An exposed-looking pairing of chemistries marks this site, but its signature is a helical phenylalanine, set near a tyrosine among many lysines and arginines. The target is the protein component of bacterial ribonuclease P, and the binder is a helical miniprotein of 77 residues. All structures and effects on binding described here are computed by a structure prediction model, not measured in a laboratory.

Target sequence: MKTIQSLKGRNLFKEVYQRGRKIEDTGIRVFILKSSRSKYVKPDNSPDTSNRSKNIRIGIALTKSFGKAYIRNKAKRRIRAIYSELSNELREGFCIIIRIDSDFKNLMHQEEKRIIRSLFERAGLLNGDAHTSIQ

Starting binder: DDYEYYKPILKKLNKEQRKEVIKLIKQIIKLKKRKKAIIKNGGDSEEGKREIEKLEDKINDAYMDIYQIYFDAIENQ

Computed backbone of the complex, before any changes:
Amino acid sequence: MKTIQSLKGRNLFKEVYQRGRKIEDTGIRVFILKSSRSKYVKPDNSPDTSNRSKNIRIGIALTKSFGKAYIRNKAKRRIRAIYSELSNELREGFCIIIRIDSDFKNLMHQEEKRIIRSLFERAGLLNGDAHTSIQ
Amino acid sequence: DDYEYYKPILKKLNKEQRKEVIKLIKQIIKLKKRKKAIIKNGGDSEEGKREIEKLEDKINDAYMDIYQIYFDAIENQ
């Protein structure tokens, strides 16, 4: 099972948020930047294995309209569980932001997972090329 | 919790955005206190390590929300 790290740091966030490819569906947007194109991610030959460009980095962000702290924390736990379930399918070497708003509420787990998996497929984040992920 | 770290961010925000970021800062402070308490009281156990990791994720999630508010605000000015 591949290890997914949290996306950390204001500069990396800015880079992914502003320069990343954007794929969206109702109430959700995924920002994607190859780690090799980042100024802030270390090369794969770095002695610090926790910071290498091959590592997968995901951050979750919510718009202000999403709700109060309890609701926001519960939503983040659900999203984290979903991409953890997908971890074996994820390609290495990407920095990802998943942003959700109030239109991405009140969905069953399997529906949330299907939408997120579809966004990851469209973004080219699943193992193999995008066409092999249609199943 | 470091006022000097947050002051430049807060300066760029409108009143509603500032209120939201202040709530997130308070959440971070509370989460950091809980993390410190677990470390002090047996953070070396497998249960303690898992709880610390969950708290670190929640802290980072709150930072991500602050960043998103900040960059949305400066993009619209």

## Candidate 1

Problem: What does Glu20Val + Asp65Glu + Tyr67Asp + Phe71Tyr do to the starting binder? Glu20 rests on target Lys64, and Asp65 binds target Arg72, Lys76 and the Leu62 backbone. Tyr67 and Phe71 cover the target stretch from Gly9 to Tyr17.

Solution: It ranks far lower, with no reliable docking. Placing a charge beside target Phe13 may be costly, but no edit can be singled out.

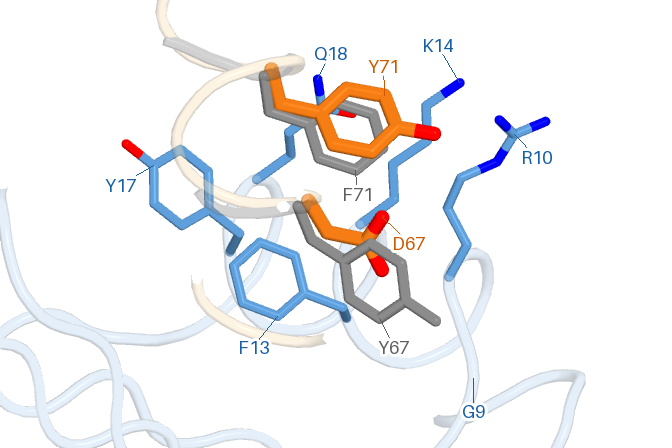
Phe71Tyr and Tyr67Asp are overlaid on the earlier pose near target Arg10, Phe13 and Tyr17, with old side chains gray, new ones orange and target residues blue. In every panel, a dashed line is a polar contact in that particular model; the description keeps to bonds found in a majority of the models.

## Candidate 2

Problem: How does Glu20Asp + Phe71Ala fare? Glu20 touches target Lys64, while Phe71 lies against target Phe13, Lys14 and Tyr17.

Solution: The ranking hardly moves, so the starting binder stays. Asp20 forms a salt bridge with Lys64, and Ala71 only grazes target Tyr17 and Arg99. Either the ring is dispensable or new contacts offset its loss.

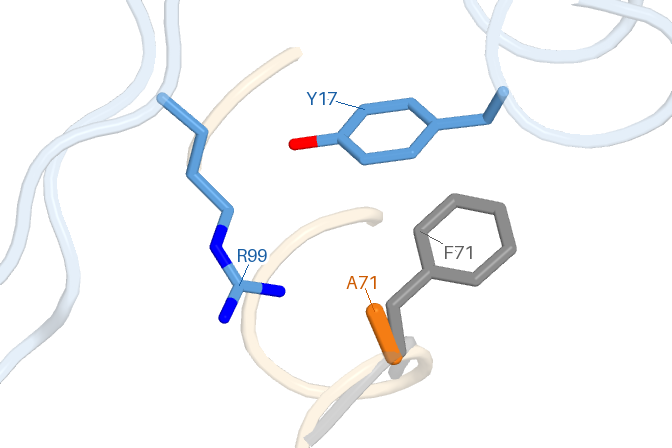
Phe71Ala is shown with target Tyr17 and Arg99.

## Candidate 3

Problem: What follows from Asp61Glu + Asp65Leu? Asp61 contacts target Lys76 and Arg80. Asp65 pairs with target Arg72 and Lys76 and hydrogen-bonds to the Leu62 backbone.

Solution: The pair ranks higher and becomes the running best. Glu61 takes over the salt bridges to Arg72 and Lys76, while Leu65 brushes Leu62. The longer acid may serve this basic patch well enough to free position 65 for a nonpolar residue.

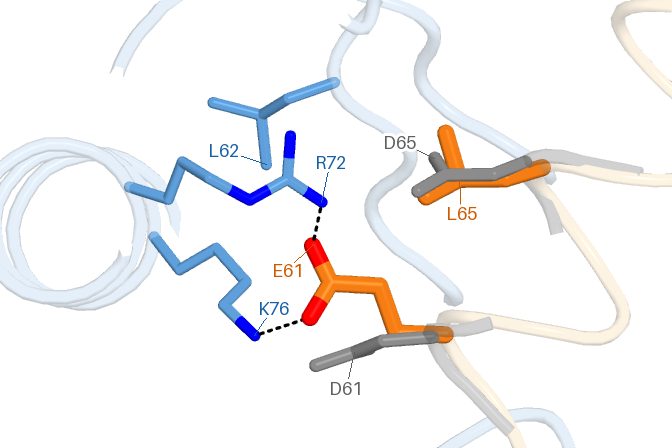
Asp61Glu and Asp65Leu appear beside target Leu62, Arg72 and Lys76.

## Candidate 4

Problem: Where does Glu61Thr + Glu75Ser rank? Glu61 pairs with target Arg72 and Lys76, and Glu75 with target Arg29.

Solution: The calculation disfavors it. Thr61 manages a hydrogen bond to Lys76, and Ser75 makes no lasting contact. Removing acids that face so positive a surface is the likely cost.

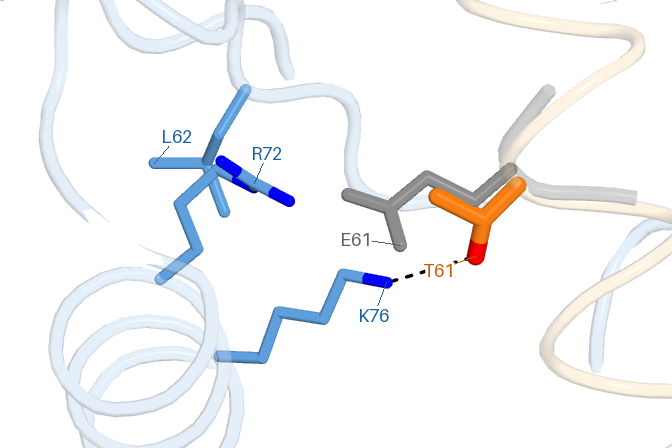
Glu61Thr is drawn with target Leu62, Arg72 and Lys76.

## Candidate 5

Problem: What about Glu56Ile + Phe71Tyr? Glu56 skims target Lys8, and Phe71 sits on target Lys14, Tyr17 and Gln18.

Solution: This candidate falls far behind in the prediction. Ile56 rests on Lys8, and Tyr71 trades its Lys14 contact for a hydrogen bond to Gln18. These changes do not explain so large a drop, though Tyr71 also appears in candidate 1.

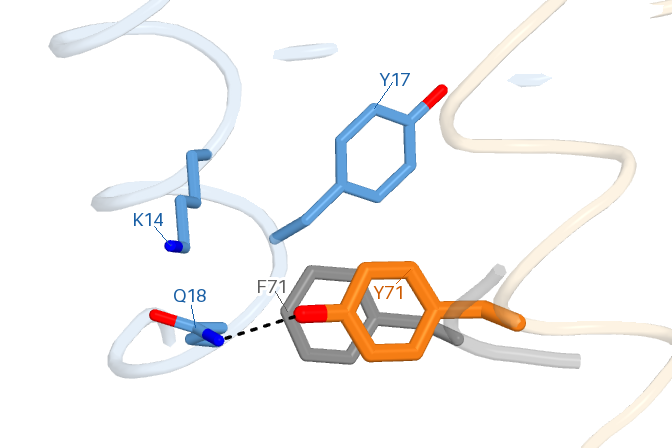
Phe71Tyr is seen against target Lys14, Tyr17 and Gln18.

## Candidate 6

Problem: How does Tyr5Phe + Glu20Leu compare? Tyr5, in the binder's first helix, leans on target Arg10 and hydrogen-bonds to target Asn11. Glu20 touches target Lys64.

Solution: It ranks much worse. Phe5 keeps the Arg10 contact but has no hydroxyl for Asn11, and Leu20 scarcely reaches Lys64. Losing polar groups at these edges may be responsible.

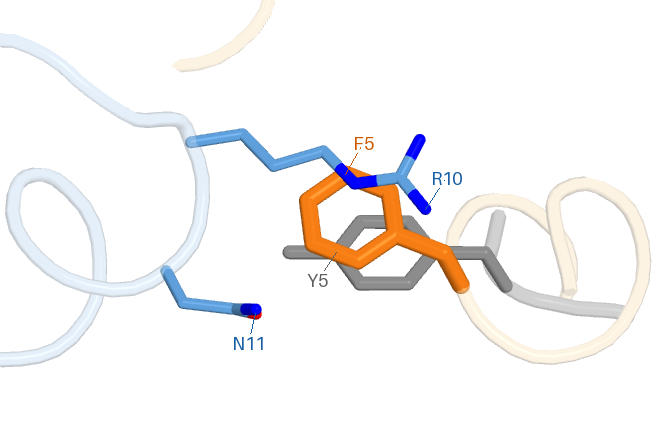
Tyr5Phe is shown next to target Arg10 and Asn11.

## Candidate 7

Problem: What is the effect of Glu56Met + Glu75Trp? Glu56 grazes target Lys8, and Glu75 forms a salt bridge with target Arg29.

Solution: The prediction is about level, and the running best stands. Met56 has no regular partner, while Trp75 settles against target Tyr17 and Phe31. Aromatic packing may compensate for the lost charge pair.

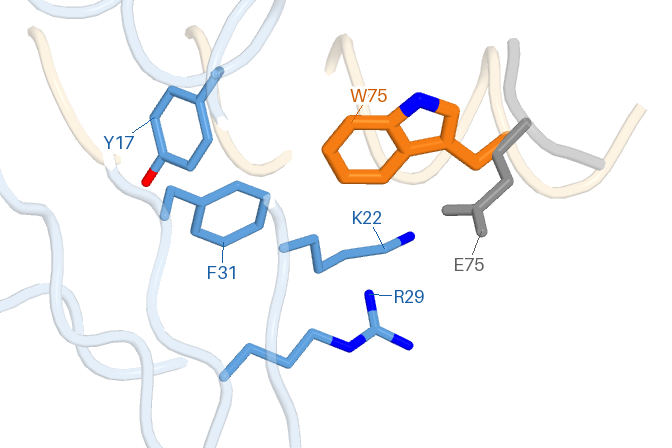
Glu75Trp appears among target Tyr17, Lys22, Arg29 and Phe31.

## Candidate 8

Problem: How does Asn60Val + Phe71Asp perform? Asn60 touches target Lys8 and Phe13 and hydrogen-bonds to the Gly9 backbone. Phe71 covers target Lys14, Tyr17 and Gln18.

Solution: It ranks far lower, and the model finds no dependable pose. Valine cannot make that side-chain hydrogen bond, and aspartate puts a charge where a ring packed. Either could matter.

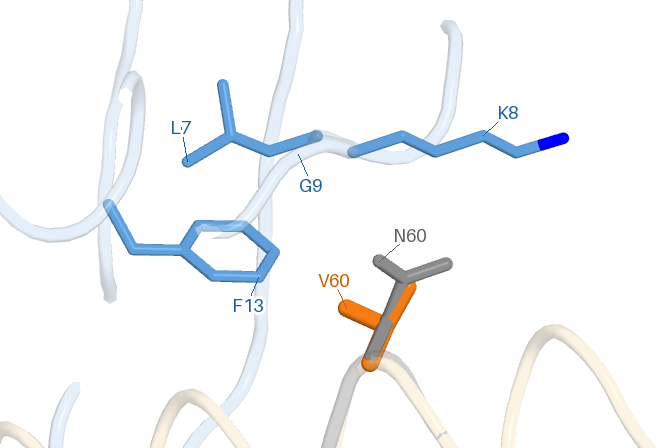
Asn60Val is overlaid on the earlier pose near target Leu7, Lys8, Gly9 and Phe13.

## Candidate 9

Problem: What happens with Lys23Ser + Gln68Gly? Lys23, in the binder's second helix, has no stable target contact. Gln68, in the third, presses on target Thr63 and Arg99.

Solution: The pair is predicted to improve binding greatly and becomes the running best. Ser23 stays clear of the target, and Gly68 lightly touches target Tyr17 and Arg99. Binder Asp57 gains salt bridges to target Lys76 and Arg80, and binder Glu61 now meets target Ala61. Removing bulk may let the helix seat better, although the edits are not tested separately.

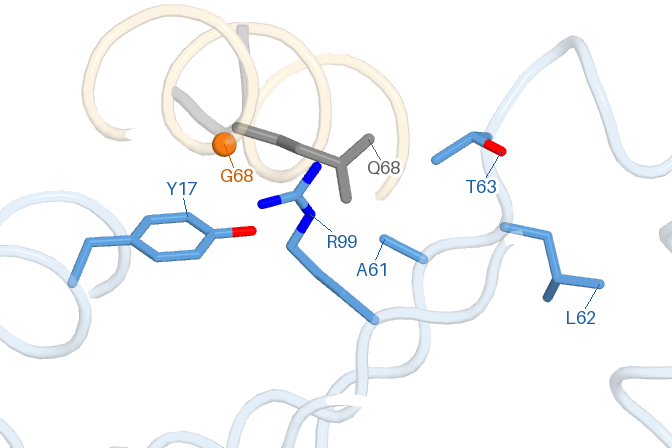
Gln68Gly is drawn with target Tyr17, Ala61, Thr63 and Arg99.

## Candidate 10

Problem: Where does Lys54Tyr + Asn60Asp land? Lys54 has no settled contact, while Asn60 touches target Phe13 and hydrogen-bonds to the Gly9 backbone.

Solution: It comes out ahead in the prediction and is carried forward. Asp60 keeps Phe13 and forms a salt bridge with target Lys8, while Tyr54 brushes target Asn73. Both edits make the binder less positive, which probably suits this basic site.

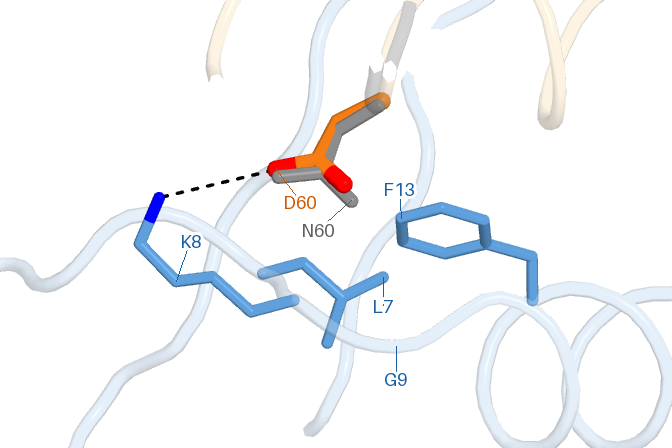
Asn60Asp is shown beside target Leu7, Lys8, Gly9 and Phe13.

## Candidate 11

Problem: What does Ala62Asn + Tyr67Leu bring? Binder Ala62 makes no consistent target contact, and Tyr67 spans target Arg10, Lys14 and Tyr17.

Solution: The calculation strongly disfavors it. Asn62 finds no partner, Leu67 retains only Tyr17, and binder Asp60 loses its salt bridge to target Lys8. Reduced packing may contribute, as may asparagine's poor fit to a helix.

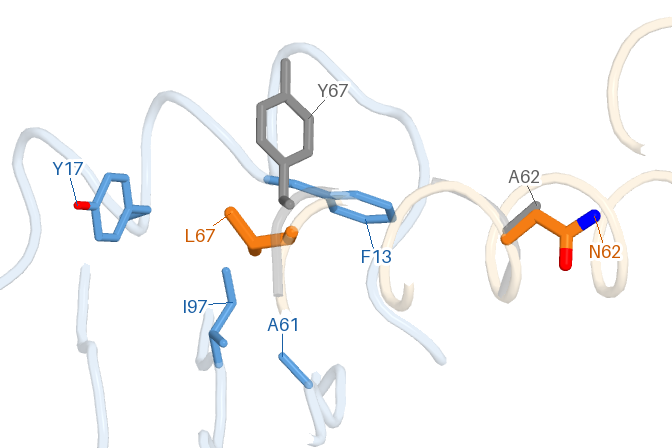
Tyr67Leu and Ala62Asn appear with target Phe13, Tyr17, Ala61 and Ile97.

## Candidate 12

Problem: How does Gln27Glu + Ser45Thr rank? Neither Gln27, in the binder's second helix, nor Ser45, in a loop, regularly touches the target.

Solution: It ties, roughly, with the running best and is not kept. Glu27 reaches target Lys64, while Thr45 remains away. A peripheral salt bridge may add little because water competes for both charges.

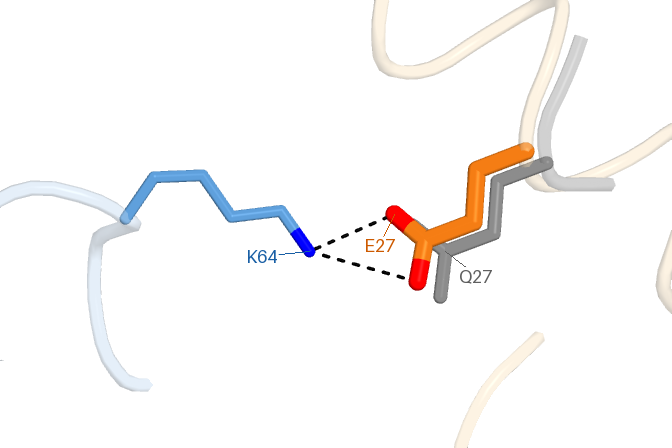
Gln27Glu is seen with target Lys64.

## Candidate 13

Problem: What comes of Gln27Glu + Tyr67Leu? Gln27 has no target partner, and Tyr67 lies across target Arg10, Lys14 and Tyr17.

Solution: The ranking is much worse, and the binder shifts. Glu27 makes no lasting contact, while Leu67 meets target Phe13, Lys14 and Tyr17. Since Glu27 is tolerated in candidate 12, leucine is the likelier cause in this setting.

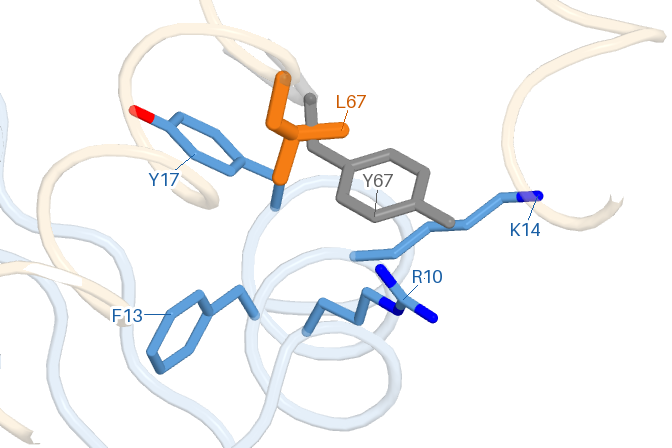
Tyr67Leu is drawn against target Arg10, Phe13, Lys14 and Tyr17.

## Candidate 14

Problem: And Pro8Gly + Tyr67Leu? Pro8, in the binder's first helix, sits off the interface. Tyr67 touches target Arg10, Lys14 and Tyr17.

Solution: Predicted binding is essentially unchanged, so the running best remains. Gly8 touches nothing on the target, Leu67 rests on target Phe13, Lys14 and Tyr17, and binder Met64 gains target Ala61. Leucine's effect seems to depend on the rest of the binder.

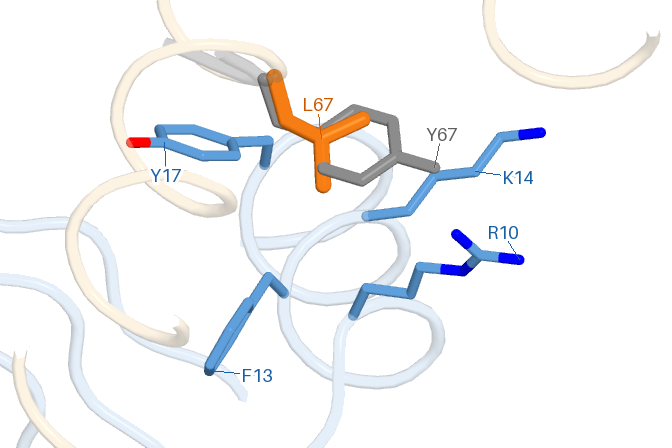
Tyr67Leu is shown with target Arg10, Phe13, Lys14 and Tyr17.

## Candidate 15

Problem: How does Glu56Asp + Tyr67Leu fare? Glu56 just reaches target Lys8, and Tyr67 covers target Arg10, Lys14 and Tyr17.

Solution: It is predicted to impair binding sharply. The pose moves, Asp56 loses touch, and Leu67 holds only target Phe13. Binder Asp57 also parts from target Lys76 and Arg80, which may account for some of the drop.

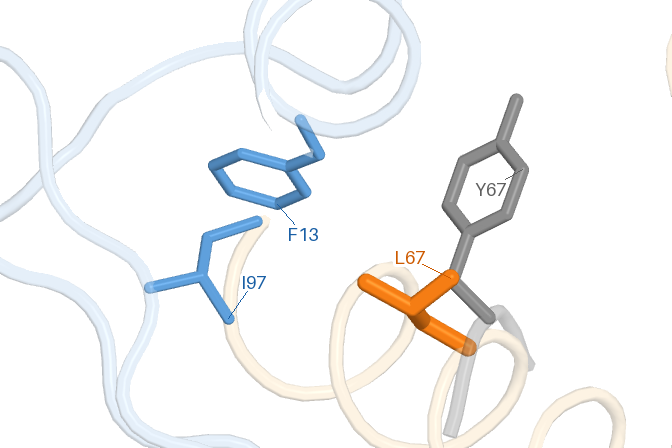
Tyr67Leu appears near target Phe13 and Ile97.

## Candidate 16

Problem: What results from Tyr6Phe + Gln27Glu + Leu31Asp + Tyr67Leu? Tyr6, Gln27 and Leu31 lack steady target contacts, while Tyr67 rests on target Arg10, Lys14 and Tyr17.

Solution: The set ranks better and becomes the running best. Glu27 pairs with target Lys64, Leu67 packs against target Phe13, Lys14 and Tyr17, and binder Tyr5 regains target Asn11. Only Phe6 and Asp31 distinguish this from candidate 13, yet neither contacts the target. They may act through helix packing or overall charge.

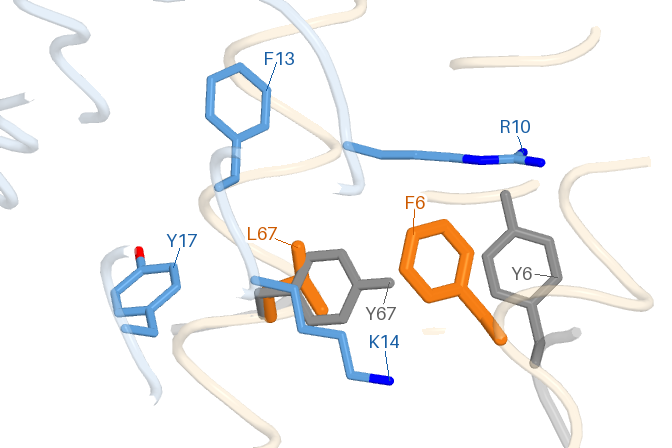
Tyr67Leu and Tyr6Phe are drawn with target Arg10, Phe13, Lys14 and Tyr17.

## Candidate 17

Problem: How does Glu61Tyr + Glu75Asp compare? Glu61 touches target Ala61, hydrogen-bonds to the Leu62 backbone and pairs with Lys76. Glu75 pairs with target Lys22.

Solution: It ranks lower. Tyr61 keeps the backbone bond and still touches Lys76, but without a salt bridge, and the shorter Asp75 hardly reaches Lys22. As in candidate 4, lost charge pairing is the probable reason.

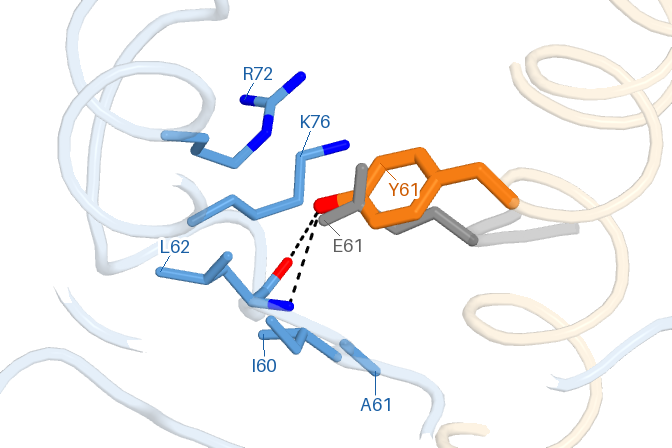
Glu61Tyr is shown among target Ala61, Leu62, Arg72 and Lys76.

## The overall best

Candidate 16 ranks far above the start and has a confidently predicted interface. It combines its own edits with those of candidates 3, 9 and 10.

Final binder: DDYEYFKPILKKLNKEQRKEVISLIKEIIKDKKRKKAIIKNGGDSEEGKREIEYLEDKIDEAYMLILGIYFDAIENQ

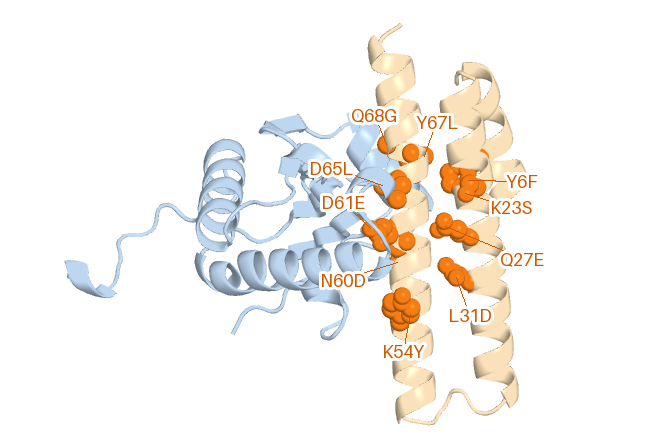
The final complex shows the target in pale blue and the binder in pale orange, with side chains that differ from the start as orange spheres.

## What the target wants

The predictions favor a third helix with a nonpolar face bordered by acids. Binder Met64, never edited, lies centrally against target Phe13, Gly59, Ile60, Ala61 and Ile97. Binder Tyr63, Leu67 and Phe71 cover the target helix from Arg10 to Gln18, and Leu65 rests on target residues 61 to 63. The best designs leave room at binder position 68 with glycine.

Around this core, binder Asp57 and Glu61 pair with target Lys76, and Asp57 also with Arg80. Binder Asp60 meets target Lys8, Asp72 meets Arg29 and Arg99, and Glu75 meets Lys22. At the edge, binder Tyr5 hydrogen-bonds to target Asn11.

The calculations disfavor candidates that lose the acid at binder position 61, place tyrosine or aspartate at 71, or put a nonpolar residue at 20. Leucine at 67 is tolerated only in some combinations. Because every edit comes with others, these preferences are best read as predictions about combinations.